Client: A histidine sits amid a highly charged helical surface on my target, an Hpt domain-containing protein from Zooshikella.

The target sequence is: MEHIDLAALQELQEVMEDEYNQLVETFIRDSEQRIAAMDEALAEHDAEQMRELAHSLKGSCLNMFITPLAHLAREIENLARERQLEPISPLILGLQQEFKTVSRLLKETLTD

The starting antibody Fv is: VH: QVQLQHSGGGLEQPGGSLRISCAASGFTLRFSEMSWVRQAPGKGLQWVSTIASITGSTHYADSVRGRFTVSRDTSKNMVYLQMNSLRVEDTALYYCVKEGSDSDFWGQGTLVTVSS VL: DIQMTQSPATLSVSPGETVTLSCRASQSTLGDVAWYRHKAGQAPMILVSGVSYRASGAPARFSGSGYGTEFTLTITSLQSEDFAVYYCLQDNSPSYTFGQGTKVEVK

Modelled complex:
């Protein structure tokens, strides 16, 4: 299973040079906060907030070539758009698991 | 009711600086992604920058990266765009935009003119 | 960078006609596509988001479709307020790319 398109990420790393590590660290921090906020949105039955969080996570993942996580975020976004929050709870669990793997892989690409 | 009120536009010289502002009401700024979009005279719409909802992370189009800084003050419900090293091609009507659930909301825009 | 290319650049039509506007992305993506109507002197109005979801407040005569790199906006039975410039948008929040626009003008 390819969690990240590493060839595309390597091209991004070459373009970003010294700023690459900050890009990765920002992505991880922002994604952690968005995923945590999804739990709050689900508890509050806030479909608007859920859609906005999933939309932003999907965009961030696509910009980093992280396709499987982007697919999960898109599924959550579409369900939230239709106000179907019950199926989202197990998807958030899958999202958290995939993000843990992605975070580990991204940290392995950091340079000292 | 969502409202976006612009201020701070005007005339500047190339190389100068200007800050434009957007006062938001009717929603909680911290939970909304806010963007700046511009339209130069006779040209189409161009995305300029975005400040992310929860995190406040900032993002820029290549044409303005390093020269423009988007920021917000959630206690005052204000969004700012600091424009440094202005160029003639930065002349445009600048819109503040809030993303919504099934729609978005645009301010009326503020004009920035850069000329010698 | 994803580029969005709109066609035609200009469309001359009569009121009541049905038109289809096209937008092509430079590469396939999972990102969303949105469509805007922009009348002179007014702020742009979103018509469609998520490729095919009509925005709240957008008239029912607007519909979007597409997949891969090809996206369309269809306007049935053009009204006087529909003579305007239309933009597609690649929405990879927090990054965005507008198409160059299609002007729909009265014949």
């Amino acid at each position: 299973m390819e969690h990240i398109d590493l060839a595309a990420l390597q091209e991004l790393q070459e373009v970003m040079e010294d700023e690459y590590n900050q890009l990765v660290e920002t992505f991880i921090r922002d994604s952690e906060q968005r995923i945590a906020a999804m739990d709050e949105a689900l508890a509050e039955h806030d479909a608007e907030q859920m859609r906005e969080l999933a939309h932003s996570l999907k965009g961030s993942c696509l910009n980093m070539f992280i396709t499987p996580l982007a697919h999960l975020a898109r599924e959550i976004e579409n369900l939230a758009r239709e106000r179907q929050l019950e199926p989202i709870s197990p998807l958030i669990l899958g999202l958290q698991q995939e993000f843990k793997t992605v975070s580990r892989l991204l940290k392995e690409t950091l340079t000292d | 009711q969502v409202q976006l009120q612009h201020s701070g536009g005007g005339l500047e010289q190339p190389g100068g600086s200007l800050r434009i502002s957007c006062a938001a009401s009717g929603f909680t700024l911290r939970f909304s992604e806010m963007s700046w979009v511009r339209q130069a005279p006779g040209k189409g719409l161009q995305w300029v920058s975005t400040i992310a909802s929860i995190t406040g992370s900032t993002h820029y189009a290549d044409s303005v990266r390093g020269r423009f800084t988007v920021s917000r003050d959630t206690s005052k419900n204000m969004v700012y765009l600091q424009m440094n090293s202005l160029r003639v091609e930065d002349t445009a009507l600048y819109y503040c935009v809030k993303e919504g659930s099934d729609s978005d909301f645009w301010g009326q825009g503020t004009l920035v003119t850069v000329s010698s | 960078d994803i580029q969005m290319t709109q066609s035609p650049a200009t469309l001359s039509v009569s009121p009541g006609e049905t038109v289809t506007l096209s937008c092509r992305a430079s590469q396939s993506t999972l990102g969303d596509v949105a469509w805007y109507r922009h009348k002179a002197g007014q702020a742009p109005m979103i018509l469609v988001s998520g490729v095919s979801y009509r925005a709240s407040g957008a008239p029912a005569r607007f519909s979007g479709s597409g997949y891969g790199t090809e996206f369309t906006l269809t306007i049935t039975s053009l009204q006087s307020e529909d003579f305007a410039v239309y933009y597609c948008l690649q929405d990879n929040s927090p990054s965005y790319t507008f198409g160059q626009g299609t002007k729909v003008e009265v014949k």

Consultant: That histidine is target H55, numbering sequentially along each chain, as we also do for heavy and light. All structures and binding effects here are computed, not measured, and may be mistaken.

Client: Trial 1 combines heavy G100N in CDR-H3 with light N92F in CDR-L3. The starting design has no reliable pose to show their old contacts. What happens?

Consultant: The pair ranks better and becomes the template, the design that further changes build on. Light F92 rests against target L62 and N63, with a backbone hydrogen bond to N63, while heavy N100 only grazes target E48 and R51. Covering the hydrophobic leucine plausibly helps, but neither change is tested alone.

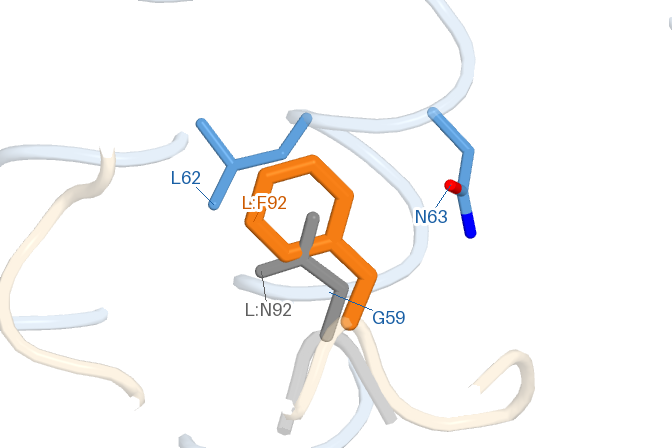
Light N92F near target G59, L62 and N63, with the old side chain gray, the new one orange and target residues blue. The close-ups each come from a single predicted structure, whose polar contacts are dashed; the description keeps to bonds found in a majority of the models.

Client: Trial 2 is light D91I/F92L. D91 hydrogen-bonds to target H55, and F92 covers target L62 and N63.

Consultant: This is a far poorer predicted binder, with no dependable pose, so the template stays. Losing the histidine's polar partner, the aromatic ring, or both could be responsible.

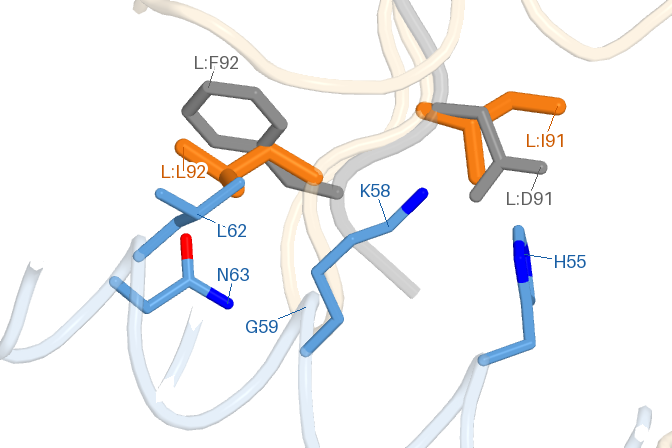
Light D91I/F92L laid onto the template's pose, with target H55, K58, G59, L62 and N63.

Client: What about trial 3, light Y53R in CDR-L2? The tyrosine lies against target R81.

Consultant: It ranks far worse and cannot be placed reliably. An aromatic ring suits an arginine neighbor, whereas a second arginine probably repels it.

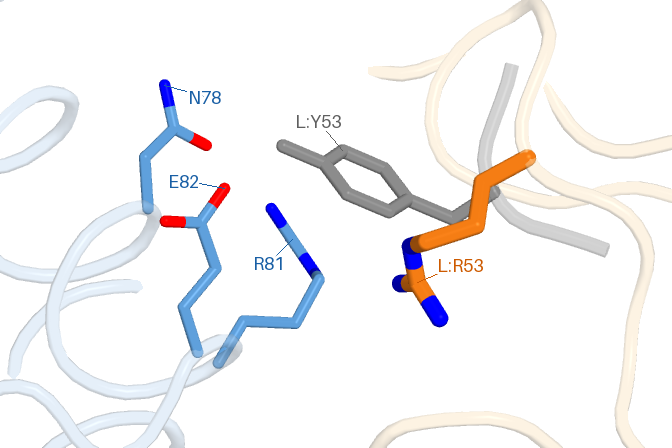
Light Y53R with target N78, R81 and E82.

Client: Trial 4 makes heavy F31K in CDR-H1, where phenylalanine just brushes target Q49 and E52.

Consultant: It is predicted to bind far better, and the change is kept. The lysine settles against target Q49, and its charge likely suits this acidic neighborhood more than a scarcely used ring does. The gain comes despite heavy E33 now sitting near the like-charged target E52.

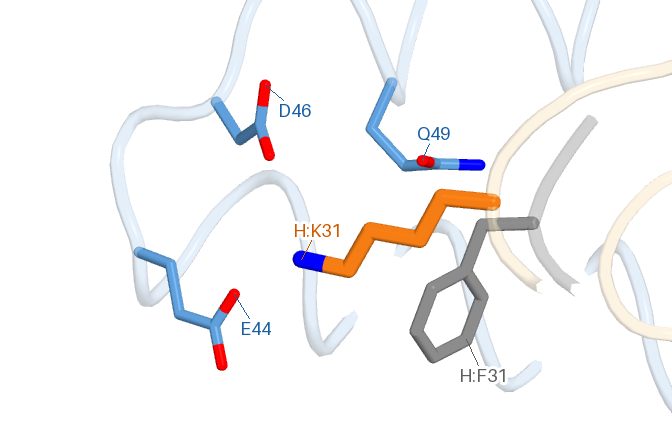
Heavy F31K with target E44, D46 and Q49.

Client: Trial 5 is light L30I/D91G. L30, in CDR-L1, contacts target L62 and H71, while D91 touches and hydrogen-bonds to target H55.

Consultant: The variant ranks far worse and has no trustworthy pose. Glycine removes the side chain that meets the histidine and may loosen the loop, though this trial cannot separate the two changes.

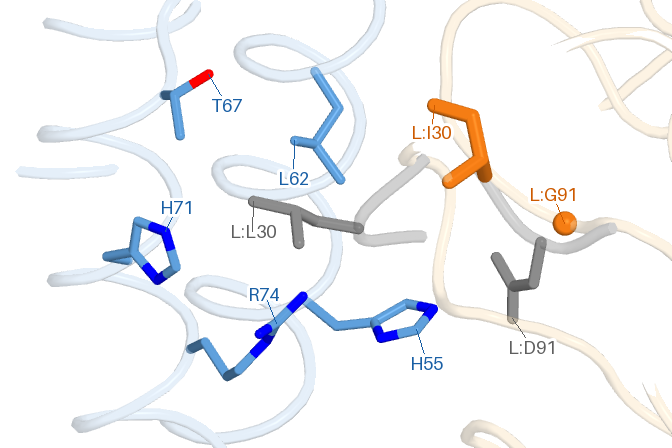
Light L30I/D91G laid onto the template's pose, with target H55, L62, T67, H71 and R74.

Client: And trial 6, heavy A52E in CDR-H2? The alanine hardly reaches target R34.

Consultant: That gives a better predicted binder and a new template. The glutamate forms a salt bridge with target R34 and a hydrogen bond to S56. The charge pairing seems to outweigh two losses: heavy T55's contact with target Q33, and light D91's hydrogen bond to target H55.

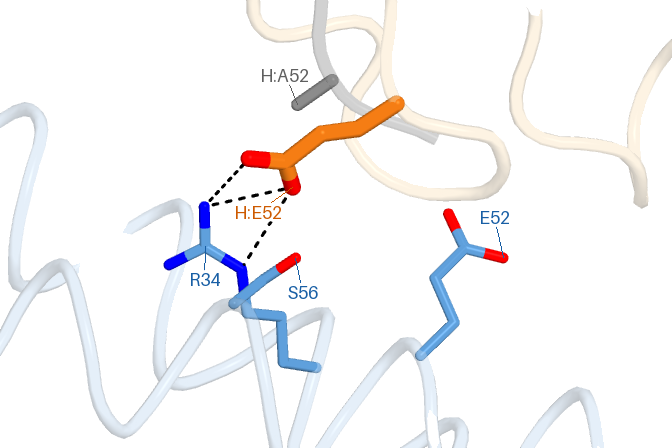
Heavy A52E with target R34, E52 and S56.

Client: Trial 7 is heavy E33Y/N100R. E33 presses against the like-charged target E52, and N100 against target E48.

Consultant: It is predicted to bind far worse, so neither change stays. Both new residues keep those partners, but heavy R100 approaches the positive target R83, and heavy D102 the negative target E48. Heavy K31 and S53 also lose hydrogen bonds to target Q49 and E52, respectively. Relieving one repulsion apparently cannot pay for all that.

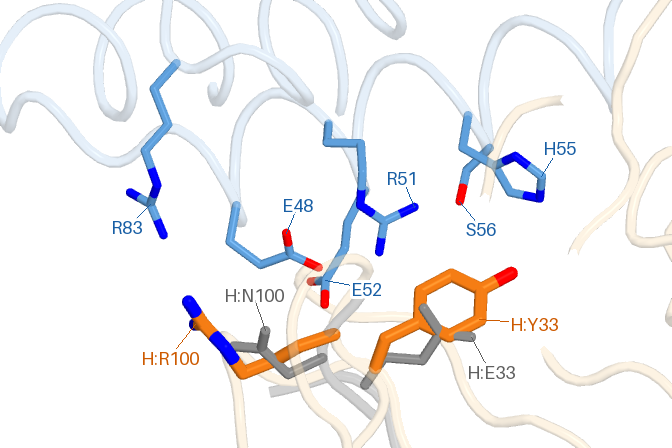
Heavy E33Y/N100R with target E48, R51, E52, H55, S56 and R83.

Client: Trial 8 tries light L30F. In this template the leucine leans on target R74.

Consultant: The ranking is about the same, and leucine stays. The ring contacts target L62 instead, and light S93 gains a backbone hydrogen bond to target N63. It looks like an even trade.

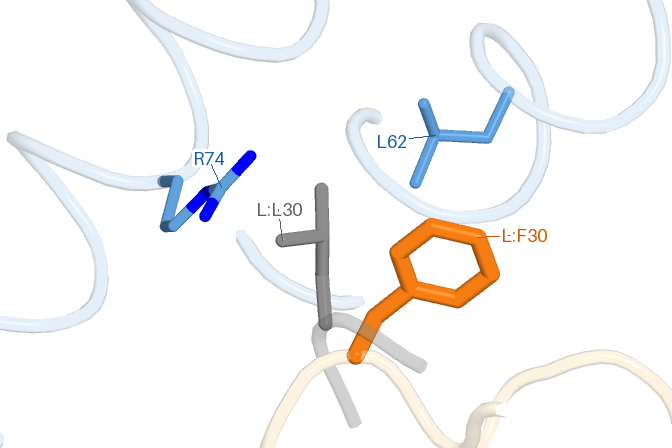
Light L30F with target L62 and R74.

Client: Trial 9 is light S93Y in CDR-L3, where serine has no consistent target contact.

Consultant: This ranks better and is carried forward. The tyrosine lies across target S56, G59 and S60, hydrogen-bonds to R34 and makes a backbone hydrogen bond to N63. Those small serines and glycine probably leave room for a ring. Light D91 regains its hydrogen bond to target H55 in place of a backbone one, while heavy E52 lets go of target S56, and light F92 of target L62.

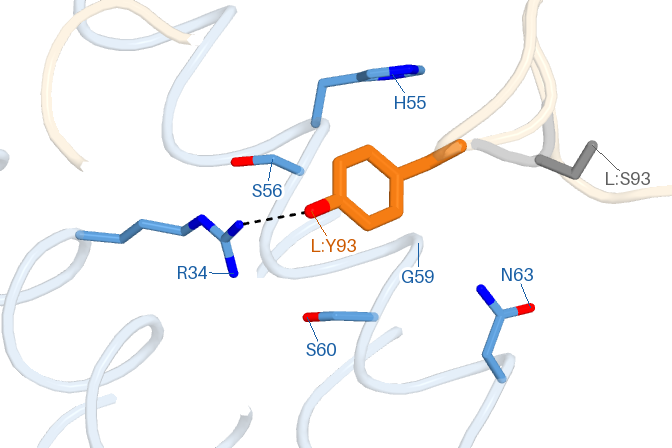
Light S93Y with target R34, H55, S56, G59, S60 and N63.

Client: How does trial 10, heavy I54F, fare? This CDR-H2 isoleucine nestles against target A37, Q49 and L53.

Consultant: Predicted binding is essentially unchanged, so the template stands. Phenylalanine keeps target A37 and Q49 and swaps L53 for E40, suggesting that either hydrophobic shape fits.

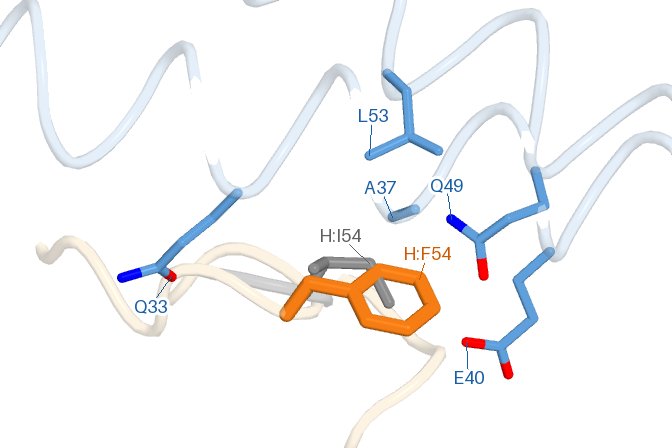
Heavy I54F with target Q33, A37, E40, Q49 and L53.

Client: Trial 11 is light L30I alone. The leucine now touches target L62 and has a backbone hydrogen bond to K58.

Consultant: It ranks level with the template and is not adopted. Isoleucine preserves both contacts. That points to light D91G as the likelier problem in trial 5, although the template has changed since.

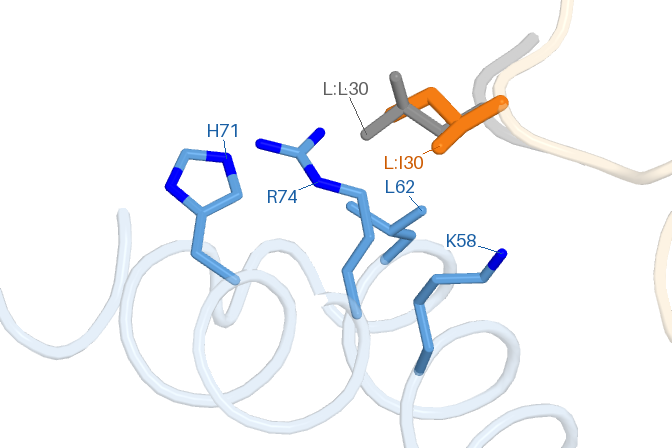
Light L30I with target K58, L62, H71 and R74.

Client: Trial 12 makes heavy T55G in CDR-H2. The threonine sits against target D30 and R34.

Consultant: The result is a far poorer predicted binder. Glycine merely skims target Q33, and target Q49 loses its contact with heavy I54 and its backbone hydrogen bond with heavy K31. Threonine may both fill space and steady the loop.

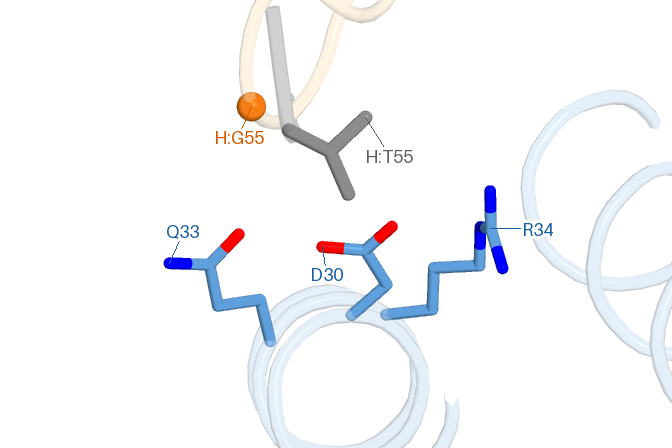
Heavy T55G with target D30, Q33 and R34.

Client: Trial 13 is heavy T55H/S57Y, replacing that same threonine and a serine that hydrogen-bonds to target D30.

Consultant: It ranks worse and is dropped. Heavy Y57 hydrogen-bonds to target D30 and Q33 and lies against D30 and R34, while heavy H55 meets target Q33. Light L30 and F92 gain contacts, but those with target A37, S60 and E82 are trimmed. The bulkier pair may shift the whole fit.

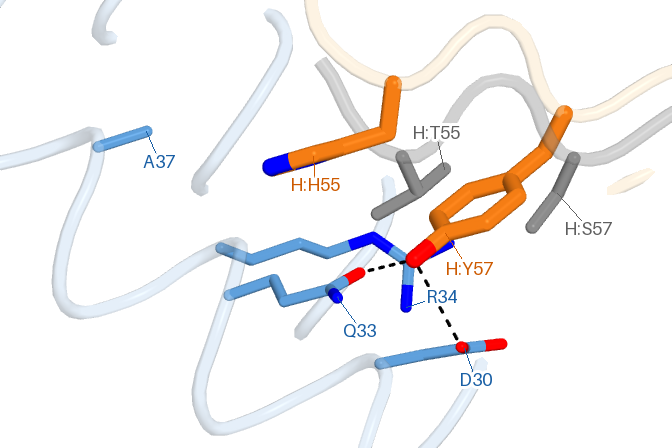
Heavy T55H/S57Y with target D30, Q33, R34 and A37.

Client: In trial 14, light Y53H replaces a ring that contacts target R81 and E82 and hydrogen-bonds to E82.

Consultant: It is predicted to bind about as well, and tyrosine remains. Histidine reproduces those contacts, though light S49 loses its hydrogen bond to target R81. A mostly uncharged polar ring seems acceptable where arginine is not.

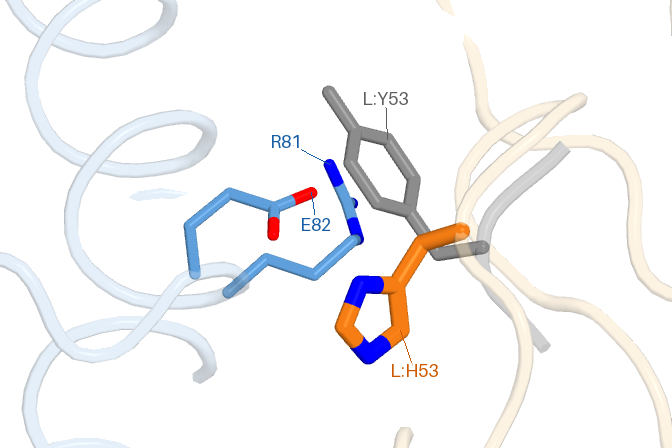
Light Y53H with target R81 and E82.

Client: Trial 15 is light D91Q. The aspartate rests against target H55 and hydrogen-bonds to it.

Consultant: This one ranks far worse. Glutamine makes only a backbone hydrogen bond to the histidine, and heavy K31 and S53 lose backbone hydrogen bonds, despite gains elsewhere. With the isoleucine and glycine variants, this suggests that a short acidic side chain fits best. The hydrogen bond is probably not the whole reason, since trial 6 improves while losing it.

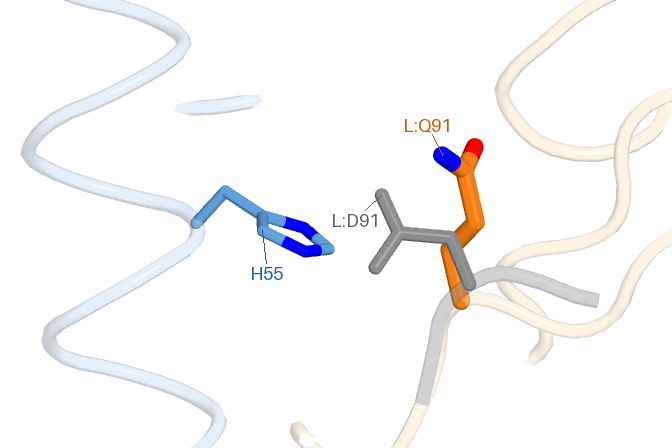
Light D91Q with target H55.

Client: Which design comes out on top?

Consultant: The template from trial 9, which is predicted to bind far better than the start and has a confidently modelled interface. It carries heavy F31K/A52E/G100N and light N92F/S93Y.

Its sequence is: VH: QVQLQHSGGGLEQPGGSLRISCAASGFTLRKSEMSWVRQAPGKGLQWVSTIESITGSTHYADSVRGRFTVSRDTSKNMVYLQMNSLRVEDTALYYCVKENSDSDFWGQGTLVTVSS VL: DIQMTQSPATLSVSPGETVTLSCRASQSTLGDVAWYRHKAGQAPMILVSGVSYRASGAPARFSGSGYGTEFTLTITSLQSEDFAVYYCLQDFYPSYTFGQGTKVEVK

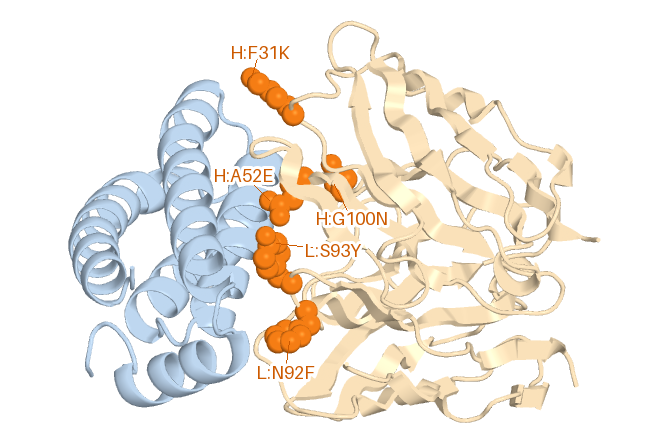
The final complex, with the target pale blue, the binder pale orange and side chains that differ from the start as orange spheres.

Client: What does this target want from a binder?

Consultant: The predictions favor complementary charges. In the final model, heavy K31 forms salt bridges with target E40 and E44, heavy E52 with target R34, and light D32, never varied, with target R81. They also favor aspartate at light 91 against target H55, tyrosine at light 93 over target S56, G59 and S60, and a polar ring at light 53 beside target R81 and E82. Compact threonine suits heavy 55, while heavy 54 and light 30 accept the other hydrophobic side chains tried.

They disfavor replacing light D91, stripping heavy T55 to glycine, and enlarging heavy 55 and 57 together. Arginine near target R81 also looks best avoided, as it may be near target R83.